Substitutions in a minibinder against a GyrI-like protein

The target is an archaeal GyrI-like domain-containing protein, possibly represented here by a single domain. Its binding site spans strands, helices and loops, and mixes many aromatic side chains with charged ones.

Target sequence: MVVDFAMKRAPKYRVASVRFMGPFNERRIRSEWEGLARWAKSKGLRTGKWFFCEDGAGPRYRFDVAIEIRGAAKSEGKVRIRTLPASPIATVTFNPDDISPRVIYHGLEDWLRGRKKDKTIKRTRAWREVYTGNPWKDSKAWSRAEIQVLVSK

Starting binder sequence: MDEEEEELESQFEDLLDKDDDEFDDEDIELLQEIAAESDDDEIHRYAFSLLIHVMIKRYRRRR

The predicted pose of the binder on its target:
């Protein structure tokens, strides 16, 4: 299977997000993410991409789950309305059922290292796992997982 | 690199070789420990990415 790694510019994303600290388990992550979807529906918001992300500014055990939204919304309780910034990214989109994790992990990082000739590219601690919808239930979303590593120049 | 970080890296490499259907609850806990404790930003990131994929895949298989 051939995997295409790329440099792209991710757009900004307006999201509803919930921040949480470890420890993590499947039920906790799924509950928080699907809870955001139910919250957005209760507010009459359209939803888009689903994110698991780290902005790189806090403790290494602090993460957000987030769902892209359209429509008027205000932060409420633990749900924060915010923007994931537009950014240059190193990215790969893949079907996790078809591609070994080793290929993805080593491939993206080796590919980034091979770009040393462009000395202006620096990795950040910020990154995102992105799906086009609910990967727990929607096979189309699951089959197109994306990793975005935020970079700077 | 100290001995603890070297062990975390070796453990992560071993997990990368497992088939997704071979991950049990102990492997999930270990993956979380690696992600949280590693000083290496790459291991941290990809251990969490692997964790997410494995959790979703296991859930989808049960459903």
């Amino acid at each position: 299977m051939v995997v295409d790694f790329a440099m792209k510019r991710a757009p900004k994303y307006r999201v509803a997000s919930v921040r949480f600290m470890g420890p993590f388990n499947e039920r906790r992550i799924r509950s928080e993410w699907e809870g955001l979807a139910r919250w957005a529906k209760s507010k009459g918001l359209r939803t888009g991409k689903w994110f698991f992300c780290e902005d790189g500014a806090g403790p290494r055990y602090r993460f957000d789950v987030a769902i892209e939204i359209r429509g008027a919304a205000k932060s409420e309780g633990k749900v924060r309305i915010r923007t994931l910034p537009a950014s240059p990214i190193a990215t790969v989109t893949f079907n996790p059922d078809d591609i070994s994790p080793r290929v993805i992990y080593h491939g993206l990082e080796d590919w980034l290292r091979g770009r040393k000739k462009d000395k202006t590219i620096k990795r950040t601690r910020a990154w995102r796992e992105v799906y086009t919808g609910n990967p727990w239930k929607d096979s189309k979303a699951w089959s197109r997982a994306e990793i975005q590593v935020l970079v700077s120049k | 690199m100290d001995e603890e970080e070297e062990e975390l890296e070796s453990q992560f490499e071993d997990l990368l070789d497992k088939d997704d259907d071979e991950f049990d609850d102990e492997d999930i806990e270990l993956l979380q420990e690696i992600a949280a404790e590693s000083d290496d930003d790459e291991i941290h990131r990809y251990a969490f990415s692997l964790l997410i994929h494995v959790m979703i895949k296991r859930y989808r298989r049960r459903r």

The binder has 63 residues and three helices, with helix 3 supplying most of the interface. None of these designs has been made or tested, so all structures and outcomes are computed predictions. Each trial alters the best design so far, called the reference.

1. Is the version with F48M and K57R a better binder than the starting design? Yes, it is predicted to be better, and it becomes the reference. In helix 3, binder Met48 keeps the phenylalanine's contacts with target Phe24, Tyr61, Phe63 and Trp127 and adds Phe52. Binder Arg57, like the lysine, pairs with target Asp97 and rests against Trp142. Flexible methionine may fit the aromatic cluster better, though neither substitution is tested alone.

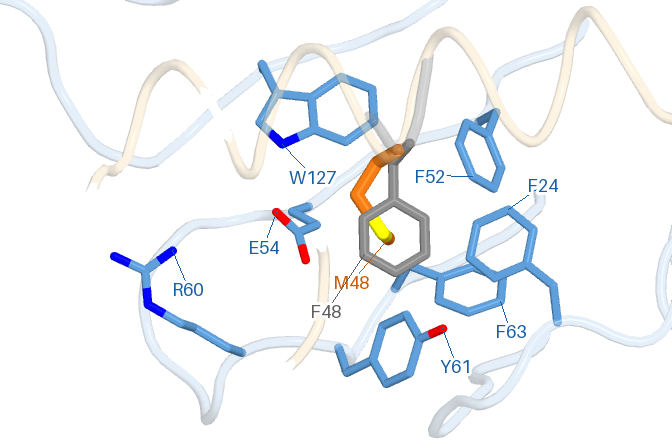
F48M, with the old side chain gray, the new one orange, and target residues including Phe24, Phe52, Tyr61, Phe63 and Trp127 blue. Here and below, any dashes link polar atoms that lie close in one sampled model; only those that persist from model to model count as bonds in the text.

2. How does S38L affect the binder? It probably matches the reference in predicted binding and is not kept. Serine and leucine at this loop position both only graze target Arg60, so the larger side chain seems to have little to bury itself against. Elsewhere, binder Asp39 gains a salt bridge to target Arg60, while binder Glu13 loses its bonds to target Arg102 and His106.

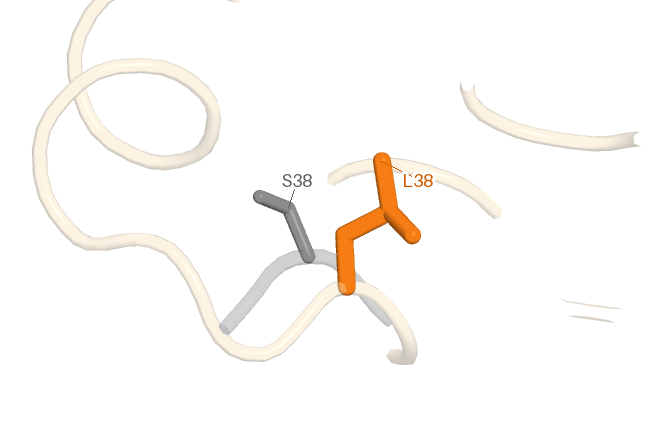
S38L, with no target residue near enough to be drawn.

3. Which better describes the variant with A35S and R57I, stronger or weaker than the reference? Weaker, by prediction, so it is dropped. Binder Ser35 gives up alanine's packing against target Tyr61. Binder Ile57 still meets target Trp142 but cannot form arginine's salt bridge with Asp97. Either loss could contribute.

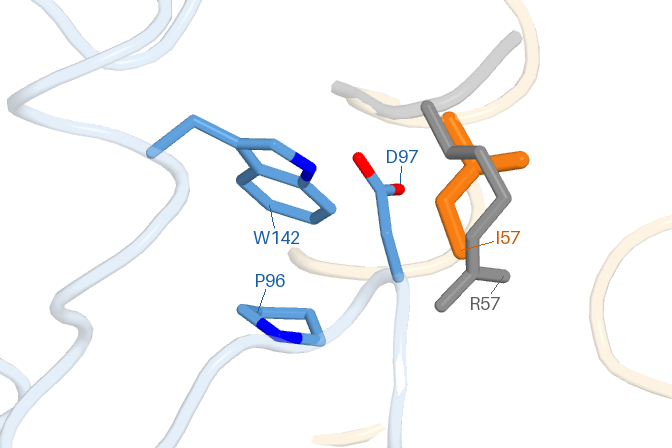
R57I beside target Pro96, Asp97 and Trp142.

4. Will L50F and I56V let the binder engage the target more strongly? No, it is expected to bind less strongly, and the reference stands. Both positions keep their partners: target Pro101 for binder residue 50, and target Pro135, Trp136 and Trp142 for residue 56. Elsewhere, binder Gln32 and Ala35 lose target Tyr61, and binder Ile52 loses target Trp33. The altered side-chain sizes may shift how the helices sit.

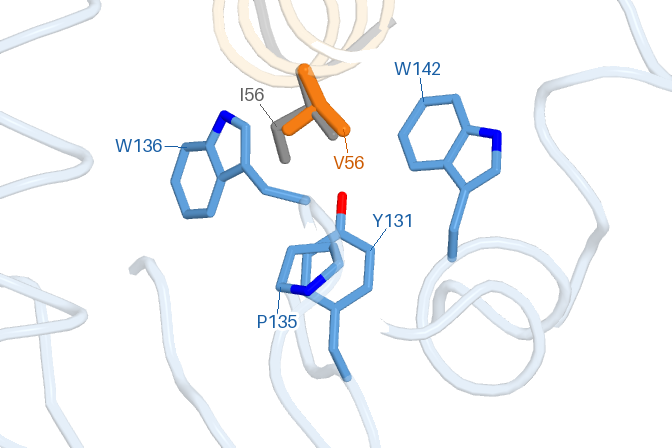
I56V among target Tyr131, Pro135, Trp136 and Trp142.

5. Do D17E, D39R and E42S make a better binder? No, it is computed to be on par with the reference, which stays. Binder Glu17 preserves the salt bridge to target Arg102, while binder residue 39 loses its backbone hydrogen bond to target Arg60. Binder Ser42 hydrogen-bonds to target Glu109 and Arg123, whereas glutamate faced a like charge in the first and formed a salt bridge with the second. These changes may cancel.

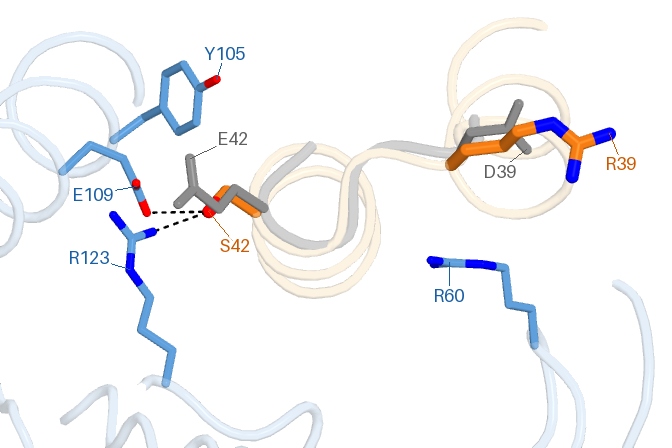
E42S and D39R with target Arg60, Tyr105, Glu109 and Arg123.

6. How does the E13D variant compare with the reference? It is predicted to underperform and is set aside. In helix 1, binder Glu13 bonds to target Arg102 and His106, but aspartate, one carbon shorter, finds no lasting partner. Trial 2 loses those bonds without a penalty, so reach may be only part of the explanation. Here binder Leu16 also leaves target Pro101, and binder His53 stops packing against target Glu129.

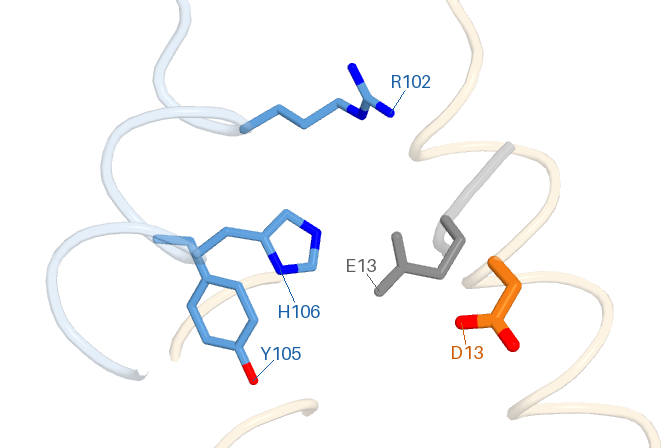
E13D near target Arg102, Tyr105 and His106.

7. Is the variant with F12V and L16V a stronger binder or a weaker one? A weaker one, as modelled, so neither substitution is kept. Binder Phe12 only brushes target Tyr105, and valine there makes no persistent contact. Binder Leu16 lies against target Pro101, Arg102 and Tyr105, whereas Val16 reaches only Arg102. Valine may be too short to cover this patch.

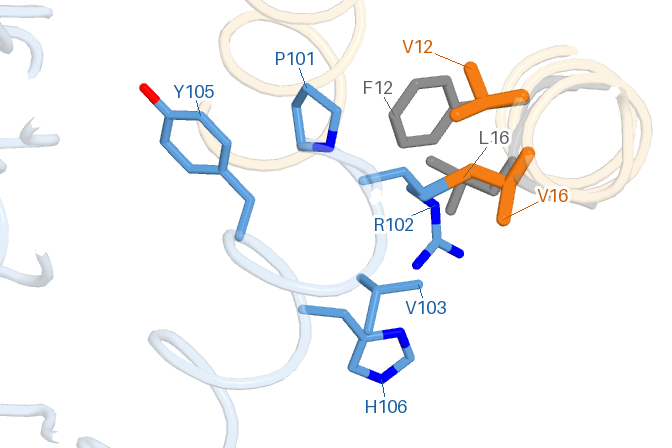
L16V and F12V with target Pro101, Arg102, Tyr105 and His106.

8. Will L16Y, I52L and R60I strengthen the binder's hold? No, the predicted hold is weaker, and the reference remains. Binder Tyr16 keeps target Arg102 but loses Pro101 and Tyr105. Binder Leu52 adds target Phe24 and Tyr131 to isoleucine's contacts. Binder Ile60 forfeits arginine's hydrogen bonds to target Ser139 and the Pro135 backbone, along with its packing against Trp142. The losses plausibly outweigh the added packing.

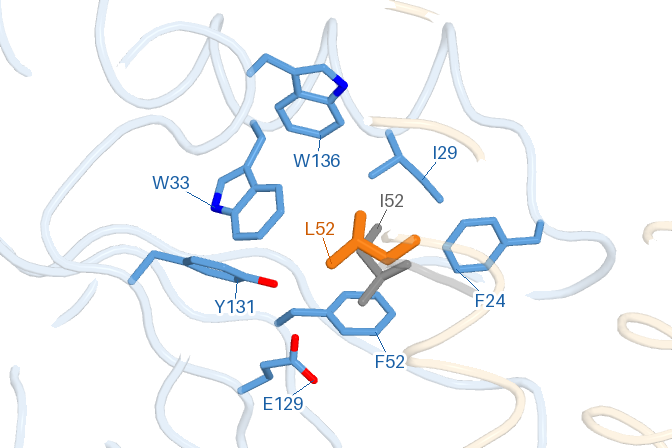
I52L among target Phe24, Trp33, Phe52, Tyr131 and Trp136.

9. Is the version with L16K and D41N better than the reference? No, it is predicted to be a poorer binder and is discarded. Binder Lys16 trades leucine's packing for a backbone hydrogen bond to target Arg102. Binder Asn41 makes a hydrogen bond to target Arg60 where aspartate made a salt bridge. Both substitutions make the binder more positive near a target arginine, which may be unfavorable.

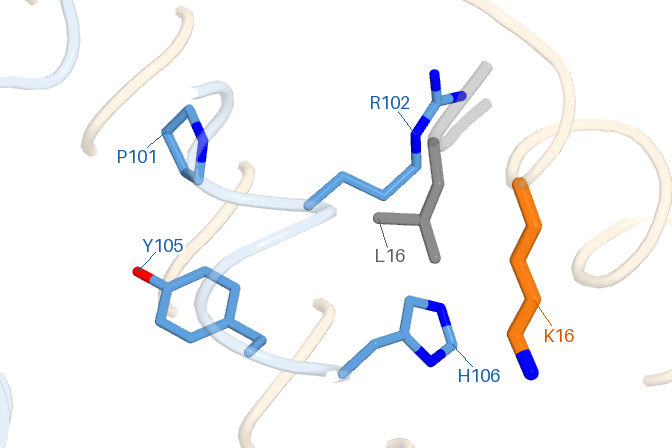
L16K beside target Pro101, Arg102, Tyr105 and His106.

10. What effect do Q32E and I56V have? The variant is expected to fall far below the reference and is rejected. In the reference, binder Gln32 hydrogen-bonds to target Tyr61 and the Phe24 backbone, and binder Ile56 sits against target Pro135, Trp136 and Trp142. The variant cannot be placed reliably on the target, so its contacts offer no explanation. Glutamate lacks glutamine's hydrogen-bond donor, which could matter, but I56V also appears in the weaker variant of trial 4.

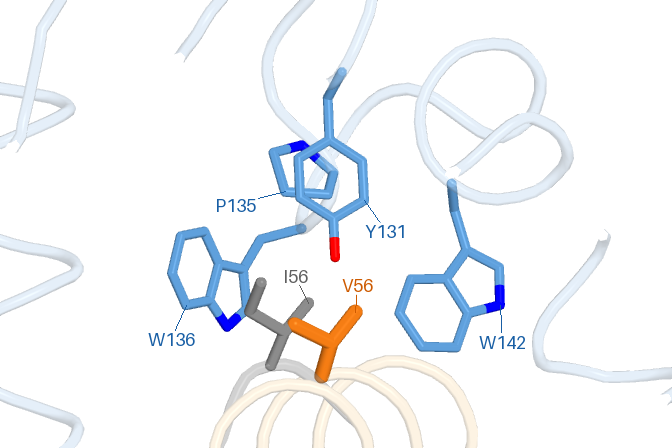
I56V with target Tyr131, Pro135, Trp136 and Trp142.

11. Which describes the variant with D20P, S38T and R45M, stronger or weaker? Stronger, according to the prediction, and all three substitutions enter the reference. Binder Pro20 meets target Pro101, where aspartate had no stable contact, and binder Thr38 makes a backbone hydrogen bond to target Arg60, which serine only grazed. Binder Met45 gives up a hydrogen bond to the target Thr124 backbone but keeps the packing against Trp127 and Val149, without a positive charge beside Arg123. Reduced repulsion and improved loop contacts may both help.

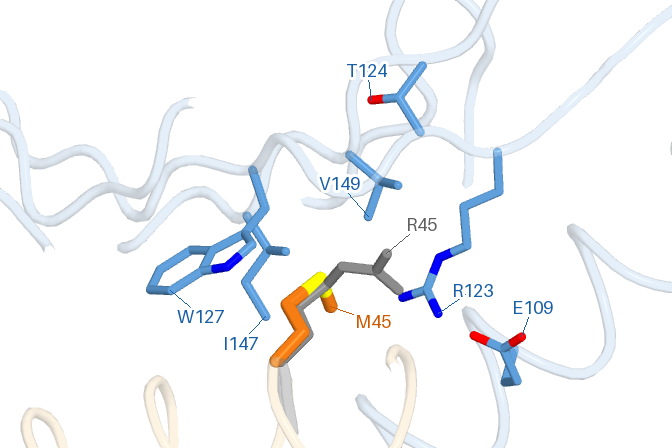
R45M among target Arg123, Thr124, Trp127 and Val149.

12. Will M45Y and M55T let the binder engage more strongly? No, about as strongly in the model, so the reference is unchanged. Binder Tyr45 keeps target Trp127, exchanges Val149 for Ile147 and hydrogen-bonds to Glu129. The smaller binder Thr55 keeps target Phe24 and Glu26 but loses Asn25 and Trp136. A gain at one position may offset a loss at the other.

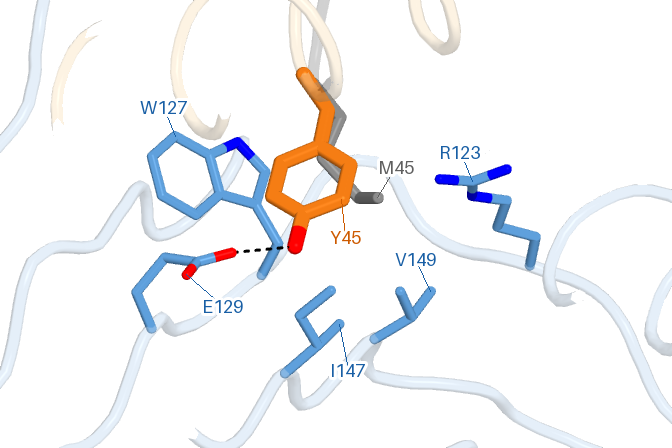
M45Y with target Trp127, Glu129, Ile147 and Val149.

13. Is the M55F version a better binder than the reference? Yes, it is computed to be better, and the substitution is carried forward. Binder Phe55 touches the same target residues as methionine: Phe24, Asn25, Glu26 and Trp136. Binder Ile52 also gains contact with target Ile29. This substitution is tested alone, so it earns the credit, perhaps because a rigid ring fits the aromatic neighbors more closely.

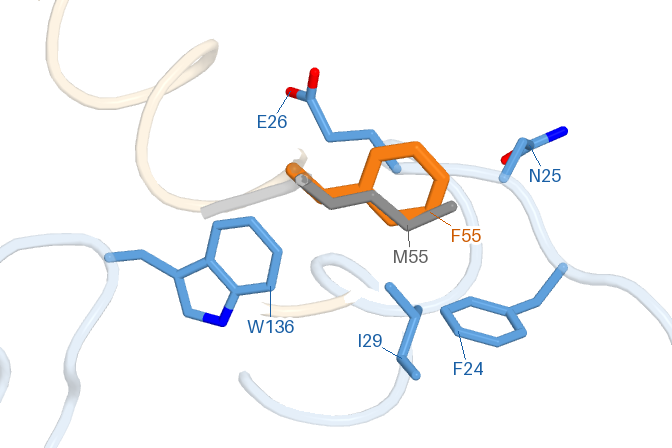
M55F beside target Phe24, Asn25, Glu26, Ile29 and Trp136.

14. How does the binder fare with D17Q, Y46N and H53K? It is predicted to roughly match the reference, which is retained. Binder Gln17 loses the salt bridge to target Arg102, and binder Asn46 keeps target Tyr105 but loses Leu108 and Glu109. Binder Lys53 still lies against target Phe94 and Trp142, and replaces histidine's hydrogen bonds to Glu129 and Tyr131 with a salt bridge to Glu129. That charge pair may compensate for the losses.

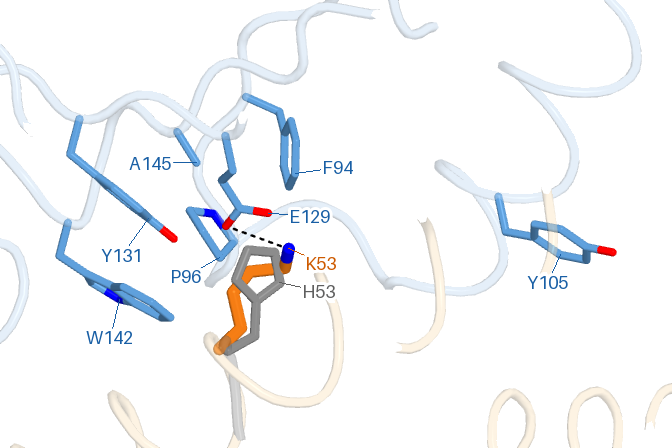
H53K among target Phe94, Pro96, Glu129, Tyr131 and Trp142.

15. Does R60W give a stronger binder or a weaker one? The prediction is a weaker one, so arginine stays. Binder Trp60 keeps the hydrogen bond to the target Pro135 backbone and spreads onto Trp136, Lys137 and Asp138, but loses the hydrogen bond to Ser139. Binder Phe55 and Tyr59 also part from target Trp136 and Lys137, respectively. The bulky ring may gain its contacts at its neighbors' expense.

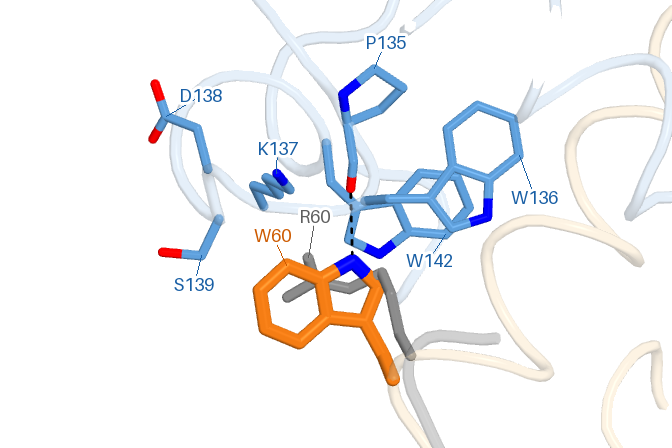
R60W with target Pro135, Trp136, Lys137, Asp138, Ser139 and Trp142.

16. Will L16M, I52F and H53A tighten binding? No, binding is expected to weaken, and none is adopted. Binder Met16 exchanges target Pro101 for His106. The binder's new Phe52 gains target Phe24 and Tyr131 but loses Ile29. Binder Ala53 only skims target Trp142, giving up histidine's packing and its hydrogen bonds to Glu129 and Tyr131. Emptying that space is a plausible cost, though the three effects cannot be separated.

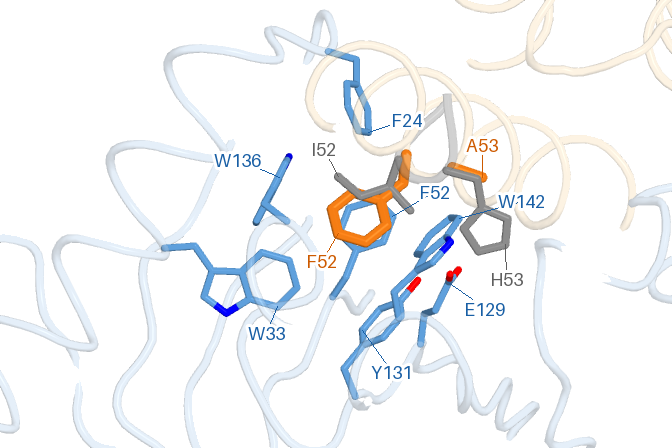
I52F and H53A among target Phe24, Trp33, Phe52, Glu129, Tyr131 and Trp142.

The best design comes from trial 13 and carries D20P, S38T, R45M, F48M, M55F and K57R. It is predicted to bind far better than the starting design, with a confidently modelled interface.

Final binder sequence: MDEEEEELESQFEDLLDKDPDEFDDEDIELLQEIAAETDDDEIHMYAMSLLIHVFIRRYRRRR

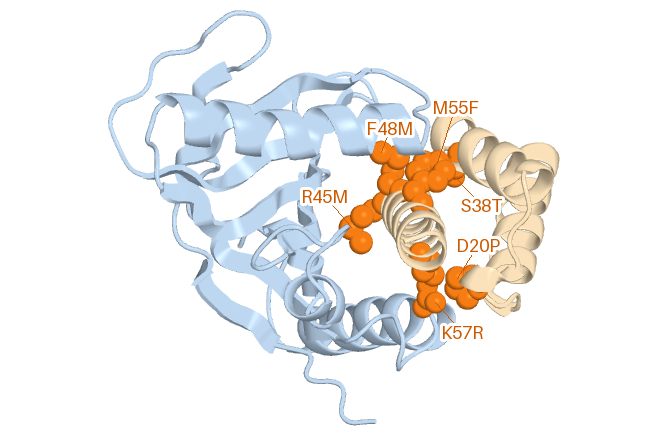
The final complex, with the target pale blue, the binder pale orange, and side chains that differ from the start as orange spheres.

The predictions favor a hydrophobic face on binder helix 3 against the target's aromatic residues: methionine at 45 and 48, isoleucine at 52 and 56, and phenylalanine at 55. Around it, they favor polar partners, with binder Asp41 at target Arg60, binder His53 (or possibly lysine) at target Glu129, binder Arg57 at target Asp97, and binder Arg60 at target Pro135 and Ser139. Beyond that helix, they favor binder Glu13, Leu16 and Pro20 along the target helix bearing Pro101 and Arg102, and binder Gln32 beside target Phe24.

The clearest changes to avoid in the binder are shortening Glu13 to aspartate and replacing Arg60 with tryptophan. With less certainty, because these come from combined substitutions, the predictions also disfavor replacing Leu16, making position 32 acidic, shrinking His53 or Ile56, and removing the charge at 41 or 57.